Editing a minibinder against a DUF4242 domain-containing protein

The target is a DUF4242 domain-containing protein from the Terrabacteria group: MARYLVIHTPIELEDTSVQVPARMAELARFAGAEDANPRWLKTWSPDLSDDRIFSLWDAERGAEIERVLLRFDFSTHMRMEALRVWEWGPEEVLASDTNVSVTSTE

The starting binder is: SKKERTLSSSEIFIILIKIQAAVNSGNKDPSEIAEEIWEEFKKVGYSKESIRAIIKYLAYFFGDAFSELRKELEEFLEEDN

The predicted pose of the binder on its target:
């Protein structure tokens, strides 16, 4: 199980049909459950001038995330790139007060 | 650039996701969200026709859930702000 930052962008070439994100609640129930694998944790949406969306997932592989997005009809208009990440911030830095705080847990 | 952009179906899809996320966050009322959306539309240079398409899709696919937001956006569009 690893943490992924996923970057969603619009597909440049598309047909003329418009689809809407009608299945977001279904995605949230399926992938947002505490025991979901892969598991959707959070999403950040920049201002409308930026055509990207960023989501945070736990998964064994990025391909599993892509499969879930395809299942719920998010892949017809968006592509994704999954980046394996390690999360850290001030709490992790401060909790490791005896050494360099590159990693403070696990 | 002074070119007006016509939104593709994929750009509309992403914009609708972002609008739903803003409403679902619960931290802003519809007027505040509509103003932010309108300012971004003007900054990017989306055509009025593209903005009308967003309002239409909000009505068709989300119904009354976004009625307050849609009303505010329509008011900005008519005022040409």
């Amino acid at each position: 199980m690893a943490r992924y930052l996923v970057i969603h962008t619009p597909i440049e070439l598309e047909d003329t049909s418009v689809q809407v994100p009608a299945r977001m609640a279904e995605l949230a129930r399926f992938a947002g459950a505490e025991d979901a694998n892969p598991r959707w944790l959070k999403t950040w949406s920049p201002d409308l001038s930026d055509d990207r969306i960023f989501s945070l997932w736990d998964a064994e592989r990025g391909a599993e995330i892509e499969r879930v997005l395809l299942r719920f009809d998010f892949s017809t208009h968006m592509r994704m790139e999954a980046l394996r990440v390690w999360e850290w911030g001030p709490e992790e830095v401060l909790a490791s007060d005896t050494n360099v705080s590159v990693t403070s847990t696990e | 650039s002074k070119k007006e952009r016509t939104l593709s179906s994929s750009e509309i899809f992403i914009i609708l996701i972002k609008i739903q996320a803003a409403v679902n966050s619960g931290n802003k009322d519809p007027s505040e969200i509509a103003e932010e959306i309108w300012e971004e539309f003007k900054k990017v240079g989306y055509s009025k026709e593209s903005i009308r398409a967003i309002i239409k899709y909000l009505a068709y696919f989300f119904g009354d859930a976004f009625s307050e937001l849609r009303k505010e956006l329509e008011e900005f569009l008519e005022e040409d702000n």

Every structure and every change in binding here comes from a computer prediction, and none is measured.

Round 1. Carrying K18E and E40Y, the binder is predicted to form a far less stable complex than the template, our best design so far. The variant has no reliable pose, so we reason from the template. There, K18 on the binder's first helix hydrogen-bonds to the backbone of target P46, D47, D50 and R52. Glutamate would bring negative charge to this acidic loop and could not donate those bonds. That is a plausible cause, though E40Y alters contact with the same loop. We keep the template.

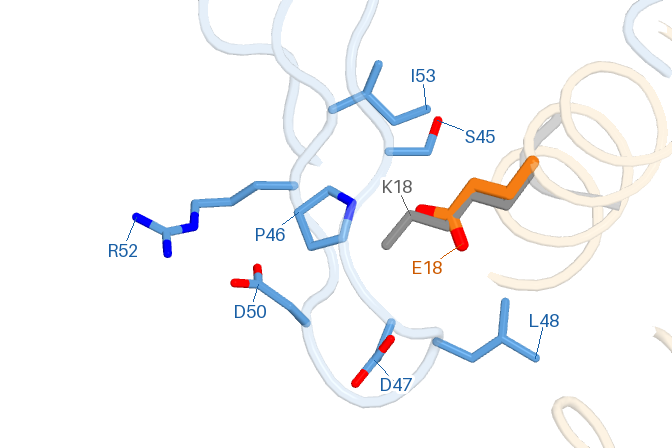
K18E, overlaid on the template's pose near target P46, D47, D50 and R52, with the old side chain gray, the new one orange and target residues blue. These views use one predicted model apiece and draw its polar contacts as dashes; the description keeps to bonds found in a majority of the models.

Round 2. Following I17F and L69V, predicted binding is sharply reduced. Binder I17 nestles among target P21, M24, I53, F74 and M78, while binder L69, on the fourth helix, has no lasting target contact. Perhaps a rigid ring overfills that hydrophobic pocket, but the model offers no trustworthy pose to check. Both edits are dropped.

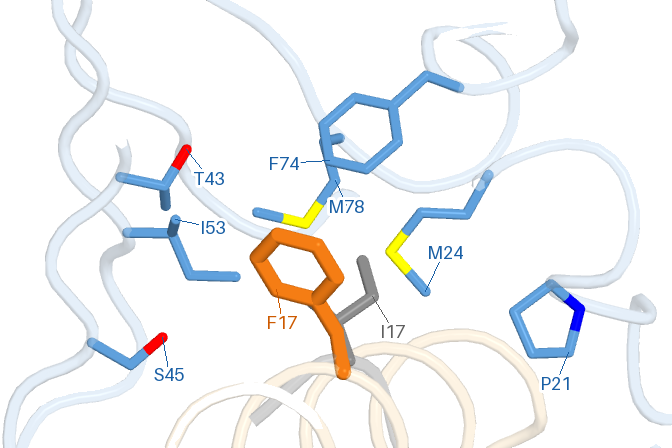
I17F beside target P21, M24, I53, F74 and M78.

Round 3. With F13Y and Y57N introduced, predicted affinity falls. Binder F13 lies against target Q19, V20, P21, F74, H77 and M78. Tyrosine gains a hydrogen bond to the target's D73 backbone but loses Q19 and F74. On the binder's third helix, N57 only grazes target V18, which tyrosine covered, and binder L16 also loses its packing. One new polar bond seems poor payment for that hydrophobic contact. The template stands.

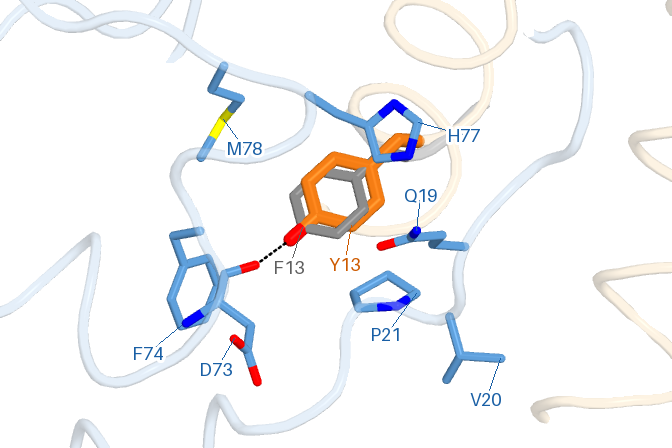
F13Y with target Q19, V20, P21, D73, F74, H77 and M78.

Round 4. Carrying F13D, L16E, Q20Y and F62L, the modelled complex appears much less stable. No dependable pose emerges. Binder F13 and L16 both cover target V20 and P21, so acids there would probably be costly to bury. The other two positions have little or no target contact in the template, which we retain.

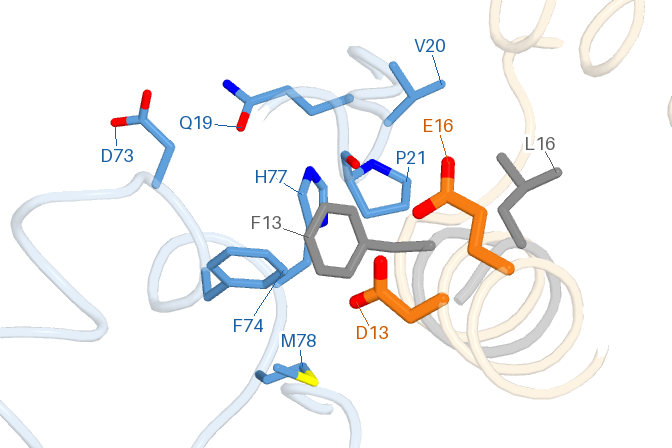
F13D and L16E, overlaid on the template's pose near target V20, P21, F74 and M78.

Round 5. Following F13Y and Q20A, computed binding is greatly reduced. Again the pose is uncertain. Binder Q20 only brushes target P21 and M24, and both variants containing Y13 fare badly. That suggests the hydroxyl is unwelcome, although F13Y is never tested alone. Neither edit stays.

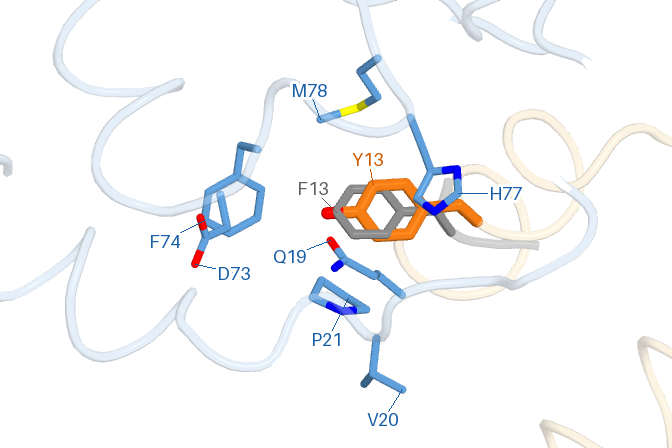
F13Y among target V20, P21, D73, F74, H77 and M78.

Round 6. With I12T and E40Q introduced, predicted affinity holds about steady. On the binder's second helix, glutamine removes a negative charge near target D47 and trades a hydrogen bond to target S49 for one to the L48 backbone. Meanwhile, the smaller threonine gives up most of isoleucine's contact with target V18. The effects may cancel, or both may be small. The template is unchanged.

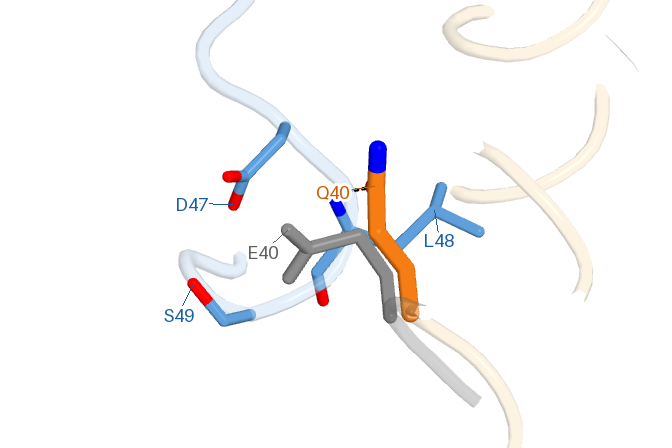
E40Q next to target D47, L48 and S49.

Round 7. Carrying S10Y and A21E, the complex is predicted to be far less stable. Binder S10 sits against target P10 and hydrogen-bonds to target H77, in a space that may be too tight for tyrosine. A21E puts an acid near target S45, at the start of the acidic loop. Without a credible pose, either could be responsible, and we discard both.

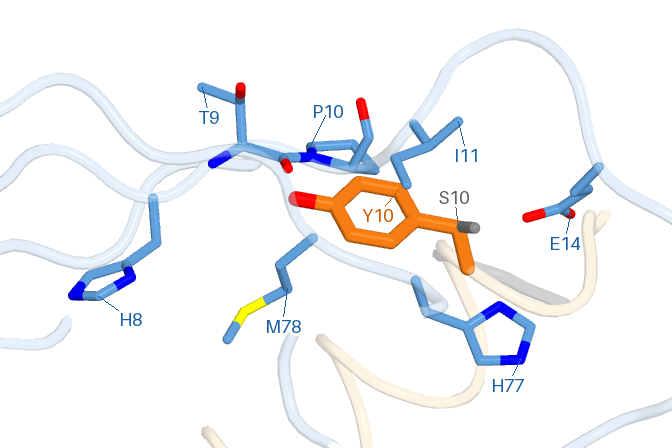
S10Y, overlaid on the template's pose near target P10, I11 and H77.

Round 8. Following R5K, E11R, I14M and E40Q, predicted binding is enhanced. Binder E11 hardly reached target P10, whereas arginine rests on it and forms a salt bridge with target D51. Flexible M14 keeps isoleucine's contacts with target T9, P10, I53 and M78 and extends to H8 and R52. Binder Q40 again removes the like charge beside target D47, while binder position 5 stays off the interface. Better charge matching and fuller packing probably help, though we cannot divide the credit. All four edits enter the template.

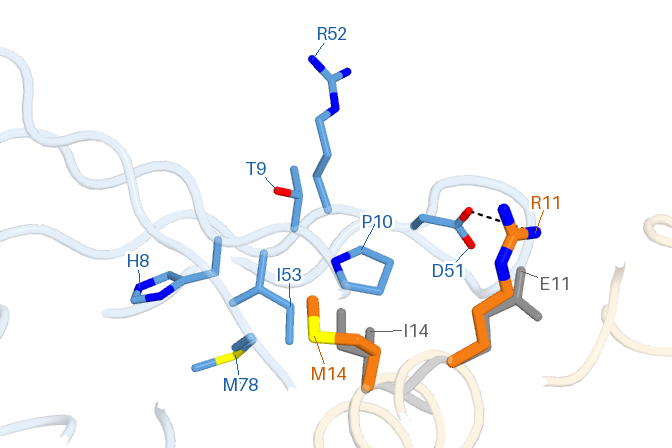
I14M and E11R with target H8, T9, P10, D51, R52, I53 and M78.

Round 9. With S10D and F41M introduced, predicted affinity falls steeply. Aspartate keeps serine's hydrogen bond to target H77, but its backbone partner shifts from target I11 to the acidic E12. On the second helix, binder F41 touched target L48 and methionine does not, and binder V44 loses L48 too. An ill-placed charge, an uncovered leucine or both could explain the drop. We keep the template.

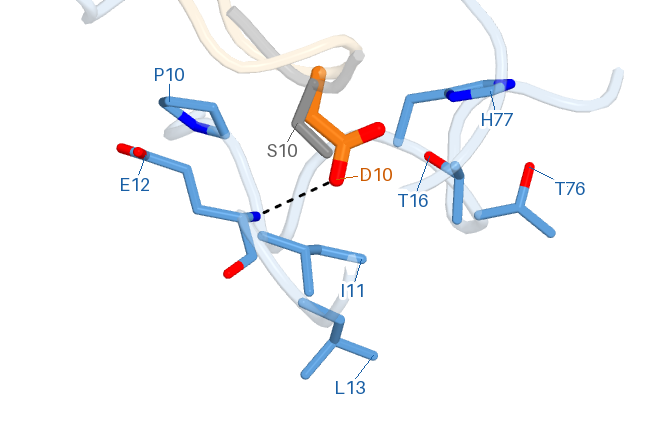
S10D near target P10, I11, E12 and H77.

Round 10. Carrying I15V and Y60K, the modelled complex appears more stable than the template. Valine touches target L48 just as isoleucine did, and neither residue at binder position 60 holds a target contact. Elsewhere, binder Y57 gains target V20, while binder K43 loses a salt bridge to target D47. These contacts do not really explain the gain. Both edits are carried forward.

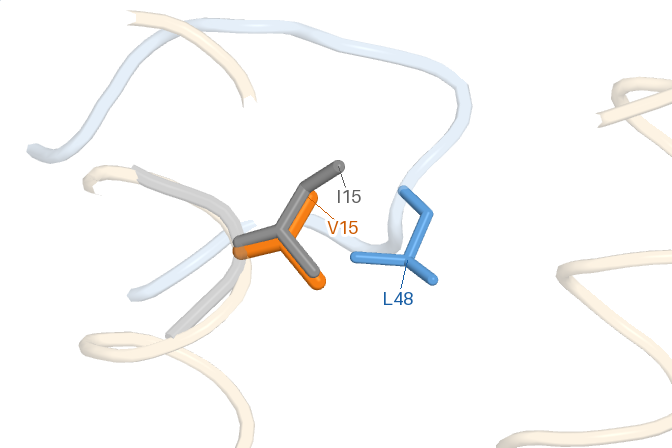
I15V beside target L48.

Round 11. Following F13I, L16M, F41L and F62Y, predicted binding is heavily reduced. Of the broad target patch under binder F13, isoleucine reaches only H77. Binder M16 and Y62 lose their predecessors' contacts with target P21, as does binder I17, although L41 still meets target L48. Being hydrophobic is apparently not enough here, and shape matters too. The template remains.

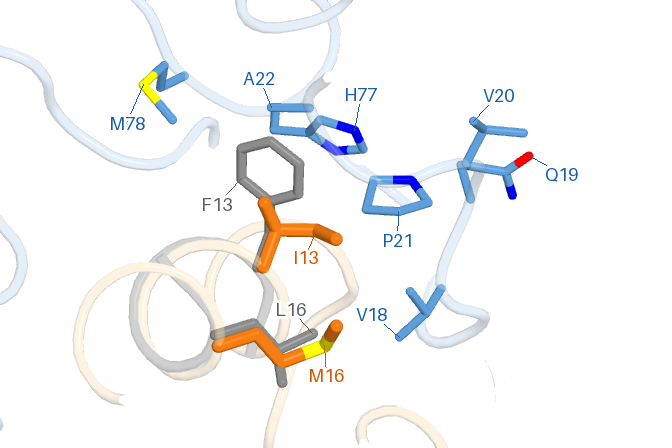
F13I and L16M with target V20, P21, H77 and M78.

Round 12. With M14D and Q40Y introduced, computed affinity drops a long way. The binder adopts a different pose. Of methionine's packing partners, aspartate keeps only target I53, and although it hydrogen-bonds to target S45, it lies near the like charge of target D51. Binder Y40 bonds to D51 in place of the target's L48 backbone. Putting a short acid in a largely hydrophobic site is the likelier problem. We drop both.

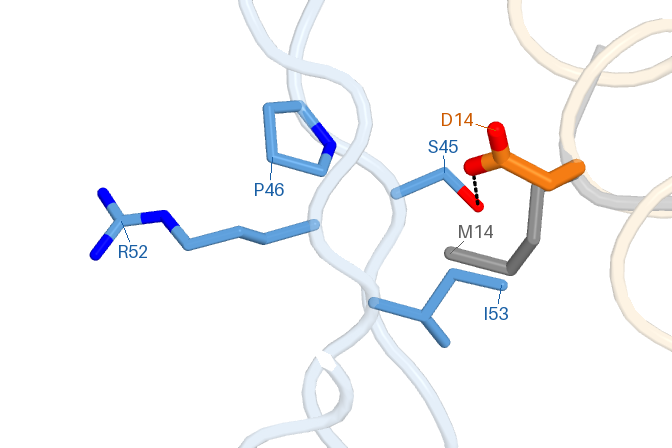
M14D near target S45, P46, R52 and I53, with the old binder overlaid on the new pose.

Round 13. Carrying S9H and S10T, the complex is expected to be much less stable. Histidine loses serine's hydrogen bonds to the backbone of target D15 and S17. Threonine keeps the bond to target I11 but loses those to H77, and binder M14 slips off target H8 and T9. The start of the first helix seems to need small side chains to sit close. The serines stay.

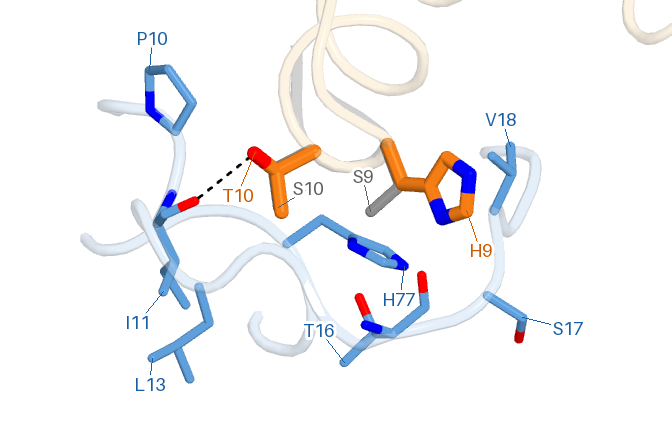
S10T and S9H with target P10, I11, S17, V18 and H77.

Round 14. Following S9E, S10D, I17F and F41M, predicted binding is severely reduced. The model finds no convincing pose. The last three edits have all appeared in poorer variants, and S9E replaces another hydrogen-bonding serine with an acid beside target D15. This fits our earlier suspicions without isolating any of them. The template holds.

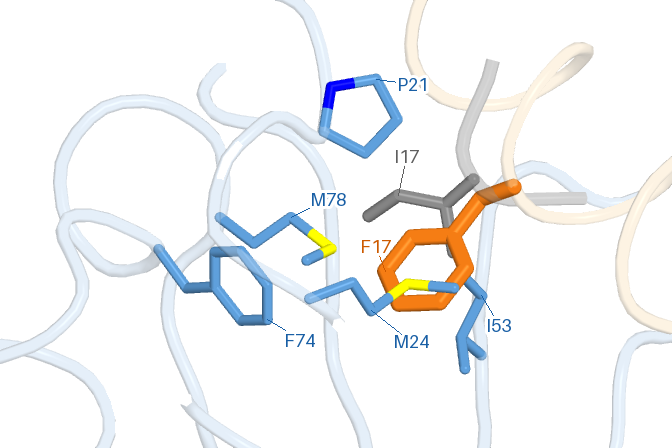
I17F amid target P21, M24, I53, F74 and M78.

Round 15. With I12F and Q40I introduced, predicted affinity falls sharply. Binder F12 still meets target V18. Binder I40 touches target L48 but cannot make glutamine's hydrogen bond to its backbone, which binder E36 now contacts. Binder S9, F13 and V15 lose packing on target V18, M78 and L48, respectively, suggesting that the first helix sits less well. Neither edit is kept.

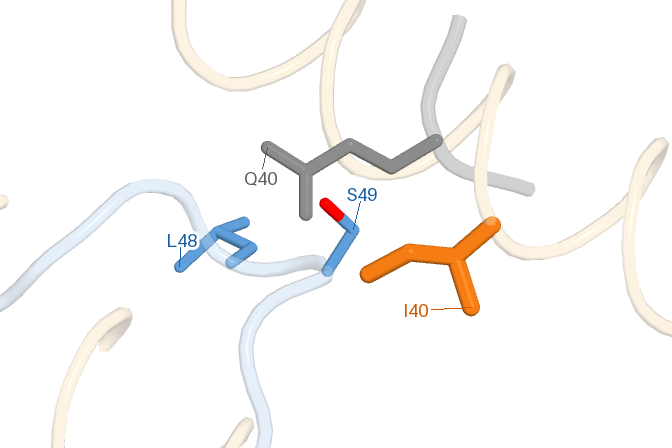
Q40I near target L48 and S49, with the old binder overlaid on the new pose.

Round 16. Carrying I12S, K18R, V44S and F61L, the modelled complex appears less stable. Arginine preserves lysine's bonds to the backbone of target P46, D47 and D50 but misses R52, so it may fit the loop less precisely. Binder S44 loses target S49, while binder S12 gains a bond to the target's Q19 backbone and binder L61 adds target P21. With such mixed changes, the cause is unclear. We stay with the template.

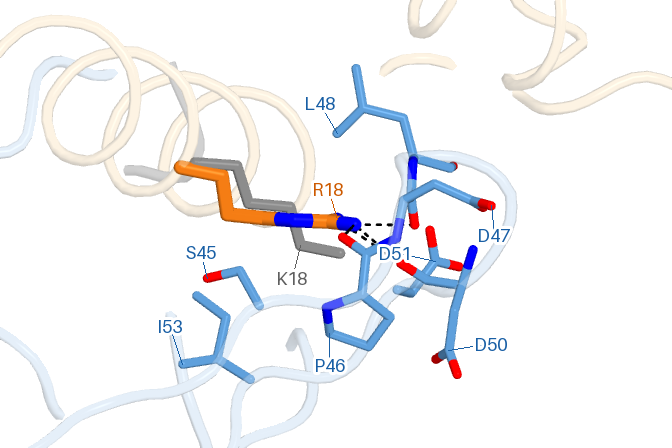
K18R with target S45, P46, D47, L48, D50 and I53.

Round 17. Following N24Y and I37F, predicted binding is enhanced. Neither binder position held a target contact in the template. Now Y24, on the first helix, lies against target M24, and F37, on the second, against target L48. Binder F13 and L16 lose target V20, and binder M14 loses target T9, but the added aromatic packing at the edges seems to outweigh that. Both edits are kept.

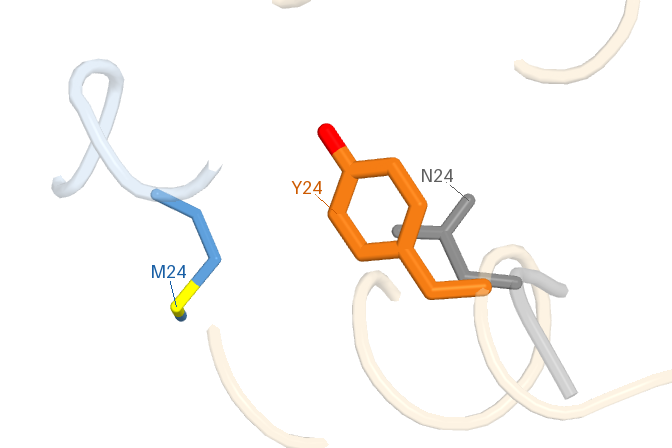
N24Y beside target M24.

This last template is the best design overall, with a confidently modelled interface and far better predicted binding than the start. It carries R5K, E11R, I14M, I15V, N24Y, I37F, E40Q and Y60K: SKKEKTLSSSRIFMVLIKIQAAVYSGNKDPSEIAEEFWEQFKKVGYSKESIRAIIKYLAKFFGDAFSELRKELEEFLEEDN

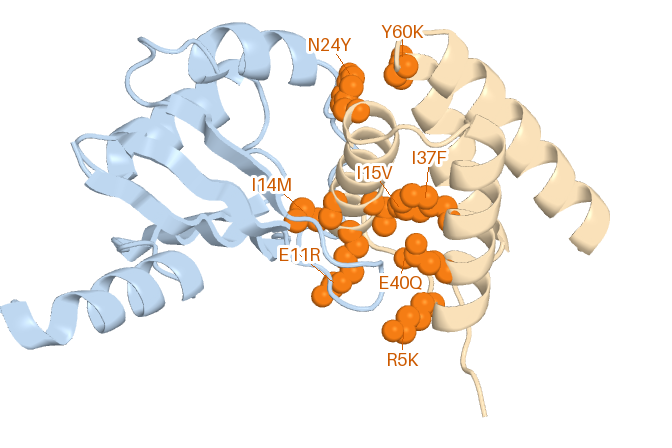
The final complex, with the target pale blue, the binder pale orange and side chains that differ from the start as orange spheres.

So what does this target want? Since the edits come in groups, each preference is an inference. The predictions favor a binder helix with a well-fitted hydrophobic face: phenylalanine at 13, methionine at 14, leucine at 16 and isoleucine at 17, covering target P10, P21, I53, F74 and M78. They favor small serines at binder positions 9 and 10 for hydrogen bonds to the target backbone. Facing the target's acidic loop, they favor lysine at 18, arginine at 11 and neutral glutamine at 40. Around the edge, they favor aromatic rings at binder positions 37 and 41 for target L48, at 24 for target M24, and at 57 for target V18 and V20. They disfavor acids at binder positions 10, 13, 14, 16 and 18, larger side chains at 9, 10 and 17, and even close substitutes for the binder's F13.